The target was an HTH MarR-type domain-containing protein from the Terrabacteria group, possibly represented by a single domain. Its site comprised a helical stretch (P97, K98, S100, K101, D104, K108), adjoining strands (V80, E81, Q82, F94, P95) and nearby loops.

Target sequence: MDSNKNDYEHMLFYFAYKTFIKTADEIIEKYDMSRQHHRFLFFINKLPGITIKQLLKTLEISKQGSHATLRKLKEEGLIVEQTSEEDRRVKQLFPTPKGSKLVDKLNKAQNELMQRTFQNVGHDWYDIMEELSIYREGFQDIQHLKDEQ

Starting sequence of the 93-residue minibinder: SDEEKEKLEKEFSEILTSMFNDEEAARERMQKLLEENDPENFTESEKSFIEKLMAALESGGGGGSSSSSRRRNDQIMFLSKLYMELFDDDDDQ

All structures and effects on binding were computed predictions, and none was measured. The binder initially met the target through its first and fourth helices and an acidic tail. Each design was made from, and compared with, the parent sequence, meaning the best one found up to that point.

Carrying N73K, the binder was predicted to bind more weakly than the parent sequence. In the fourth helix, N73 had hydrogen-bonded to target Q82 and rested against target F94. Lysine touched both but bonded to target Q92 instead, and binder S66 lost its hydrogen bond to target E86. New contacts from binder F20, S69 and R70 evidently did not compensate, suggesting that the short amide fitted better.

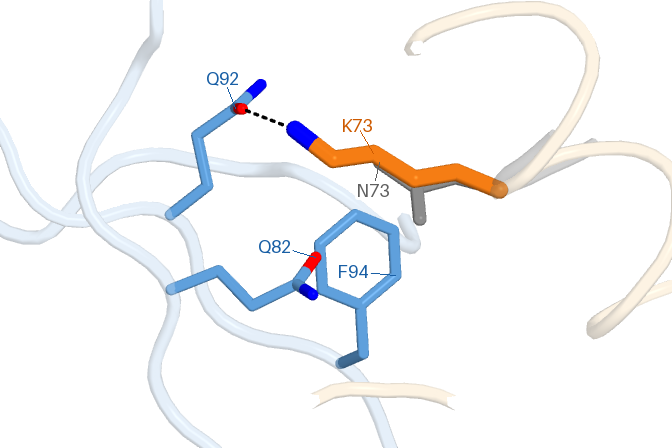
N73K beside target Q82, Q92 and F94, with the old side chain in gray, the new one in orange and target residues in blue. Only one of the repeated predictions is pictured each time, with dashes for its possible hydrogen bonds; the text follows the consensus of the predictions, so the two can differ.

For E11D+P39L+S66A, the prediction was better binding, and this design became the parent sequence. Neither position 11 in the first helix nor position 39 in a loop contacted the target consistently, before or after. In the fourth helix, A66 still lay against target E86 but lacked the serine's hydrogen bond. The contacts did not explain the gain, and no single mutation could be credited.

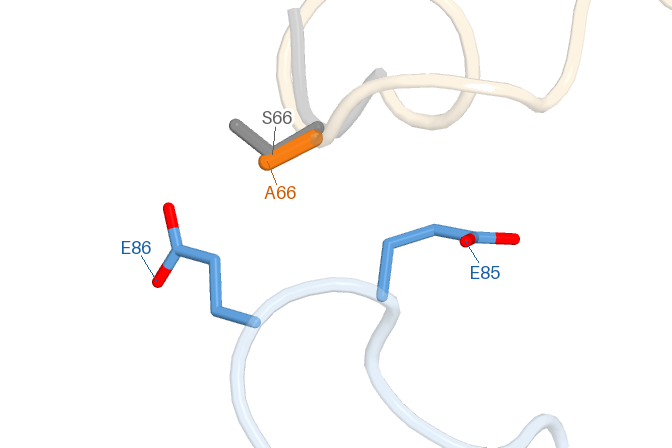
S66A with target E85 and E86.

The binder bearing N21D+S69A+M84D fell far below the parent sequence in predicted binding and could not be placed reliably on the target. N21, in the first helix, had hydrogen-bonded to the backbone of target E81. In the fourth helix, S69 had grazed target E85 and M84 had lain against target S100, K101 and D104. Either new aspartate might have been repelled by its acidic neighbour, but the effects were not separated.

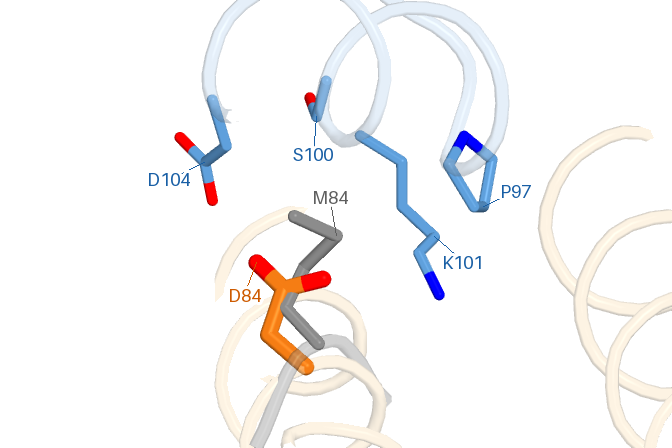
M84D, overlaid on the parent pose, with target P97, S100, K101 and D104.

With S13L, the binder was expected to be far weaker than the parent sequence. The small serine in the first helix had sat against target P97, whereas the leucine variant had no dependable binding mode. A branched, purely nonpolar side chain may have been hard to accommodate so near the target's polar backbone.

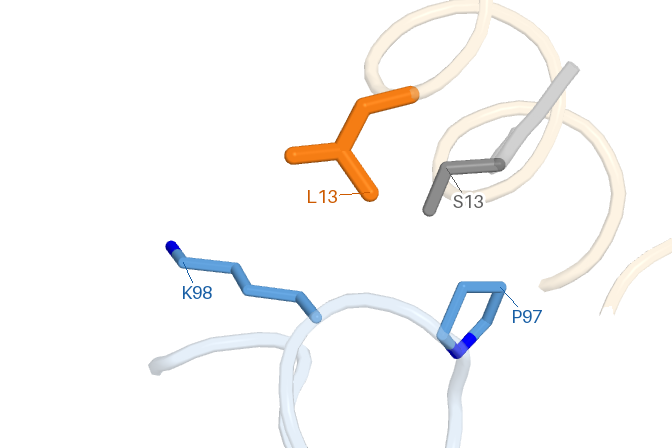
S13L with target P97 and K98.

F87L gave a prediction of worse binding. Near the end of the fourth helix, the backbone of F87 had hydrogen-bonded to target K101. Leucine kept no lasting contact, and binder M84 also lost touch with target S100. Since leucine offers the same backbone groups, the aromatic ring probably helped hold this end of the helix in position.

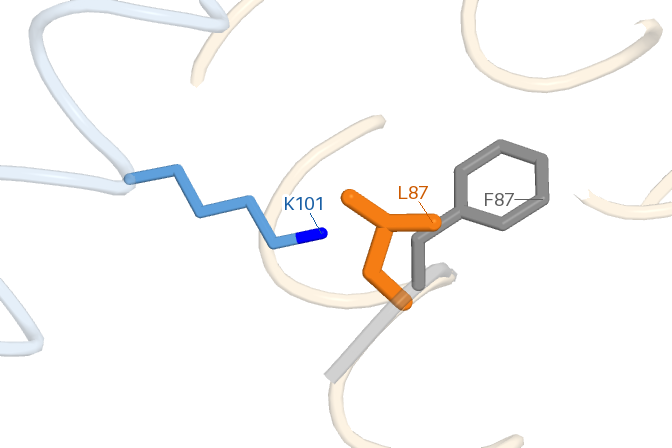
F87L with target K101.

The binder bearing Y83R greatly underperformed the parent sequence in the model, leaving its placement uncertain. Y83, in the fourth helix, had rested on target P97, and aromatic rings pair well with proline. Arginine removed that ring and brought positive charge near target K98 and K101, either of which could account for the loss.

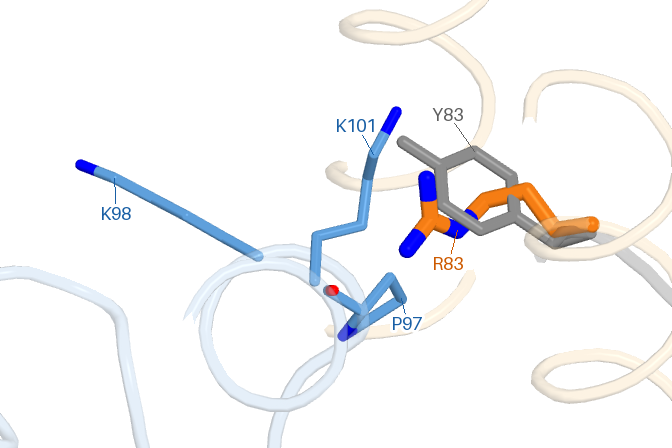
Y83R, overlaid on the parent pose, with target P97, K98 and K101.

Carrying S13N, the binder was predicted to be stronger, and it became the parent sequence. Asparagine retained the contact with target P97 and added a hydrogen bond to the backbone of target K98. Because asparagine and leucine are similar in size, their opposite outcomes suggested that hydrogen-bonding ability mattered more here than bulk alone.

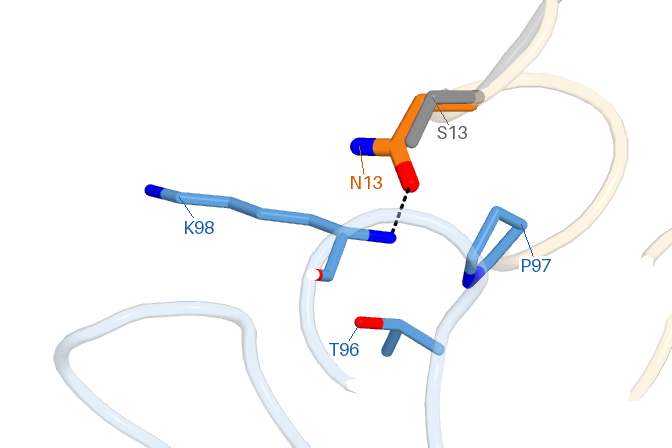
S13N with target T96, P97 and K98.

For E14D, the likely result was no change in predicted binding, and the parent sequence was kept. Neither acid at this first-helix position engaged the target persistently, so shortening the side chain had little to disturb.

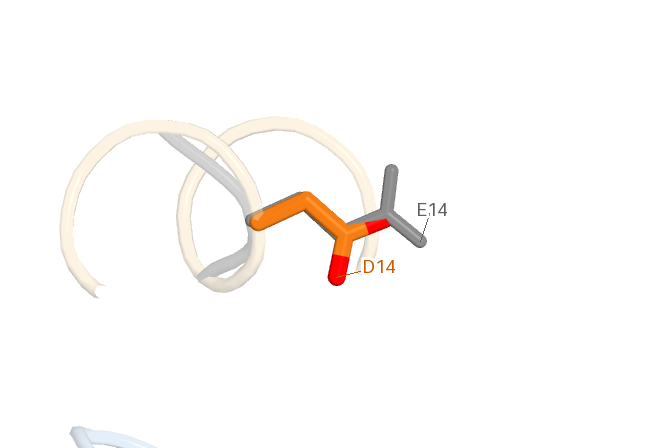
E14D, with no target residue near enough to be drawn.

The binder bearing M84V outperformed the parent sequence in predicted binding and replaced it. In that parent, methionine had contacted target S100 and K101. Valine touched both as well as target D104, and binder S80 now met target P97. The compact nonpolar side chain may have let the fourth helix settle closer to the target helix.

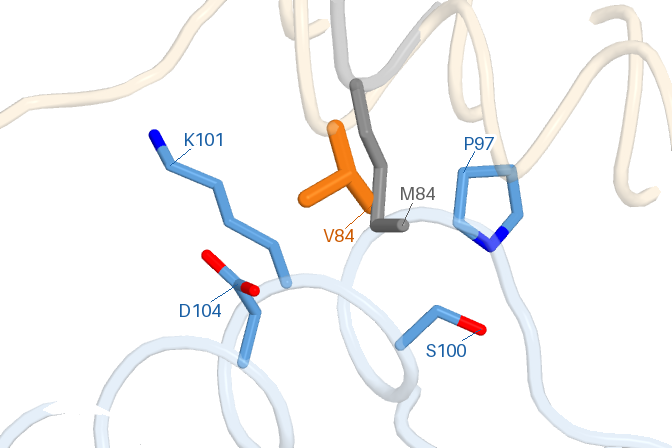
M84V with target P97, S100, K101 and D104.

With S65G, the binder was expected to be no different from the parent sequence, which was retained. Serine and glycine at this loop position both only brushed target E85, so the hydroxyl apparently contributed little.

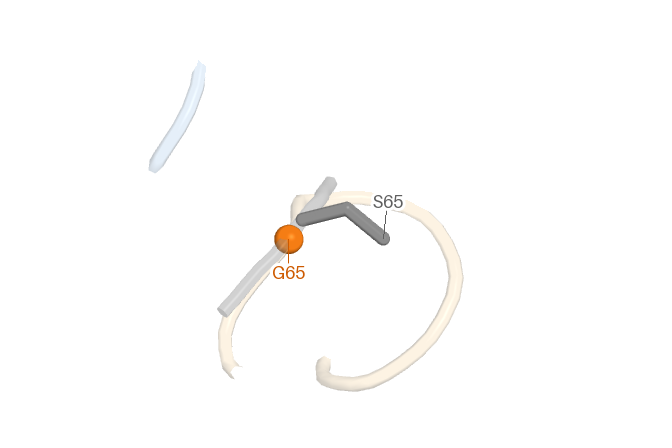
S65G, with no target residue near enough to be drawn.

L16V+N21Q+M54Q left predicted binding about the same and was not carried forward. In the first helix, V16 preserved the leucine's contact with target P97, while Q21 kept the hydrogen bond to the backbone of target E81 and also reached target V80. Position 54, in the third helix, remained outside the interface. Both interface mutations conserved the original chemistry, although offsetting effects could not be excluded.

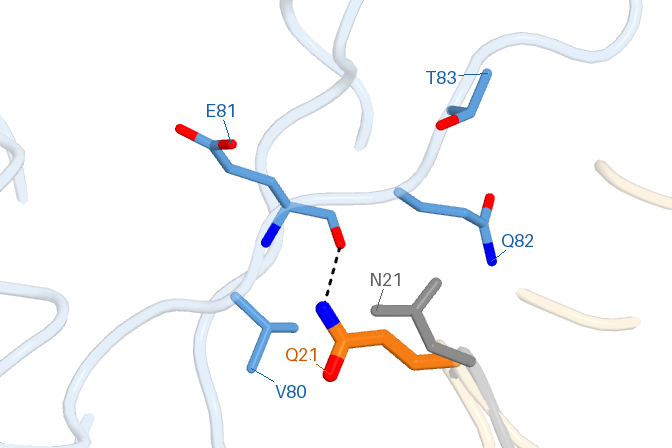
N21Q with target V80, E81, Q82 and T83.

The binder bearing D88A performed like the parent sequence in the model and was not adopted. In the tail, D88 had formed a salt bridge with target K108 while lying close to the like-charged target D104. Alanine only skimmed K108, and losing an attraction and a repulsion together may have balanced out.

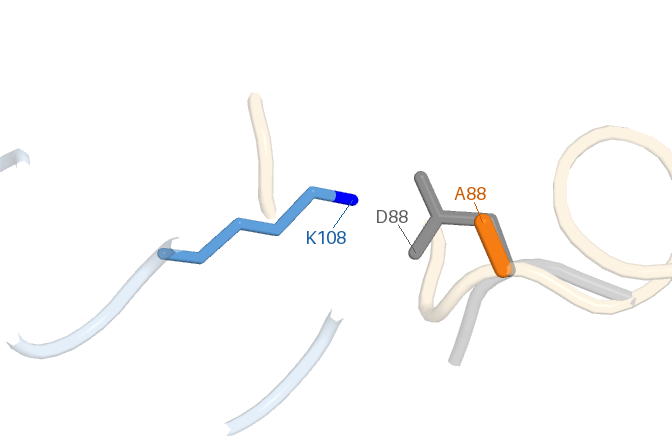
D88A with target K108.

Carrying E24D, the binder was predicted to match the parent sequence, which stayed in place. This second-helix position made no sustained target contact with either residue, and its charge was conserved.

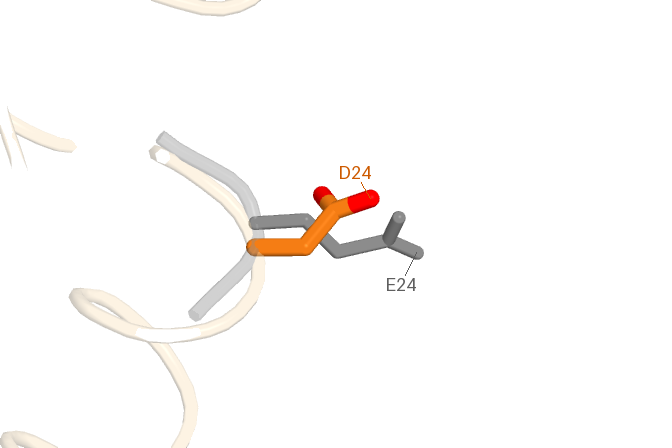
E24D, with no target residue near enough to be drawn.

For T17L+N21D+F87Y, the prediction was far worse binding, with no well-defined complex. In the parent sequence, T17 of the first helix had rested on target T96, N21 had bonded to the backbone of target E81, and the backbone of F87 had bonded to target K101. N21D had now appeared in both this and an earlier large loss, consistent with a need for a neutral amide. It was never tested alone, however, and the larger residues at 17 and 87 could also have interfered.

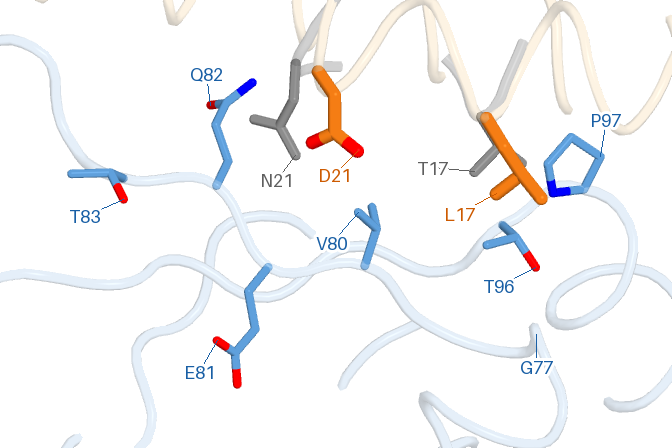
N21D and T17L, overlaid on the parent pose, with target G77, V80, E81, Q82, T83, T96 and P97.

The binder bearing S69N was on a par with the parent sequence in predicted binding and was not kept. Asparagine turned a marginal contact with target E85 into closer packing and a hydrogen bond. On a presumably exposed loop, such a bond may do little more than replace one to water.

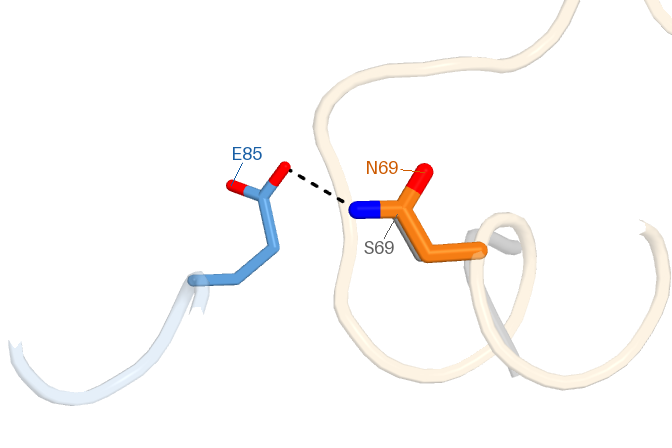
S69N with target E85.

With N13M+F20D+D88Q, the binder was expected to be far weaker than the parent sequence, and its position on the target was unresolved. Methionine could not supply the side-chain hydrogen bond from N13 to target K98, and glutamine could not form the salt bridge from D88 to target K108. F20, in the first helix, had covered target V80 and F94 and made a backbone hydrogen bond to target Q82. Placing a charge on that hydrophobic patch was a plausible cause, though not an isolated one.

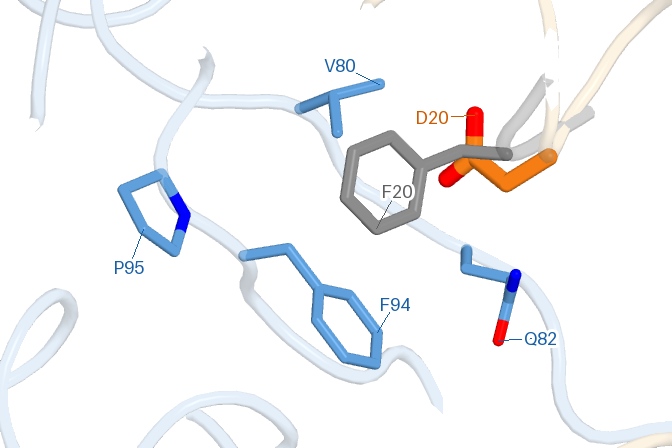
F20D, overlaid on the parent pose, with target V80, Q82, F94 and P95.

S69A produced essentially no change in predicted binding, and the parent sequence was retained. Alanine, like serine, made only glancing contact with target E85. This suggested that the earlier loss with N21D+S69A+M84D had arisen from one or both aspartates.

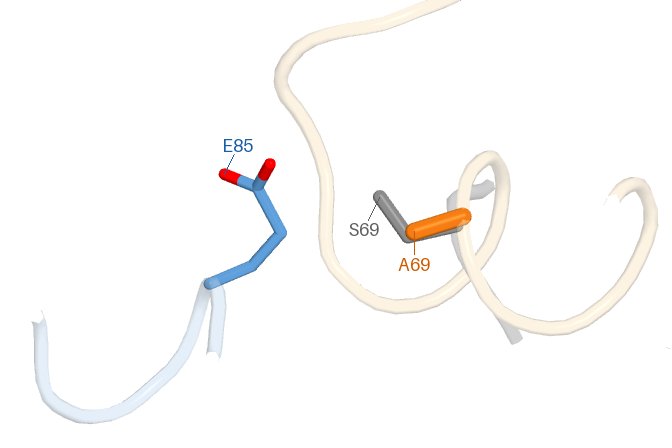
S69A with target E85.

The best design overall carried E11D+S13N+P39L+S66A+M84V. It was predicted to bind far better than the starting sequence, and its interface was modelled with confidence.

Final sequence: SDEEKEKLEKDFNEILTSMFNDEEAARERMQKLLEENDLENFTESEKSFIEKLMAALESGGGGGSASSSRRRNDQIMFLSKLYVELFDDDDDQ

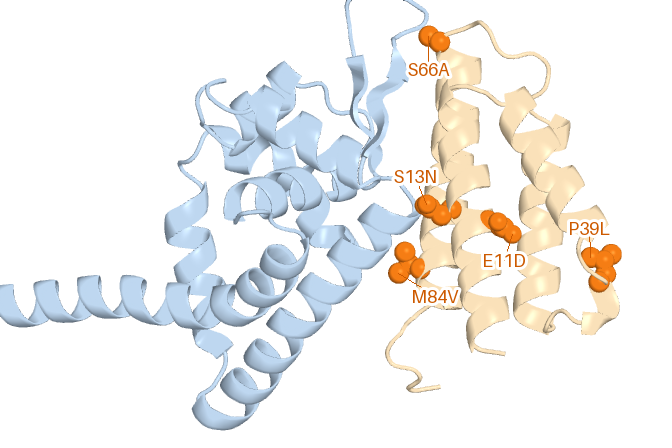
The final complex, with the target in pale blue, the binder in pale orange and side chains that differ from the start as orange spheres.

Taken together, the predictions favored a binder that surrounded target P97 and covered the neighbouring strands. Around P97, they favored asparagine at binder position 13, able to reach the K98 backbone, and tyrosine at 83, accompanied by an aliphatic residue at 16 and serine at 80. Along the target helix, compact valine was preferred to methionine at binder position 84, and phenylalanine to leucine at 87. On the strands, asparagine suited binder position 73, facing target Q82 and F94. The best model also had binder F20 over target V80 and F94, a neutral amide at 21 bonded to the target E81 backbone, and binder T17 against target T96, although these were varied only in combination. Binder M77, against target P48 and P95, and the salt bridges from binder E9 and D89 to target K101 were not tested.

The predictions argued against leucine at binder positions 13 and 87, lysine at 73 and arginine at 83, and less certainly against aspartate at 20, 21 or 84. Binder positions 14, 24, 65, 69 and 88 tolerated the single mutations tried, and neither an added hydrogen bond to target E85 nor the salt bridge from D88 to target K108 brought a clear predicted advantage.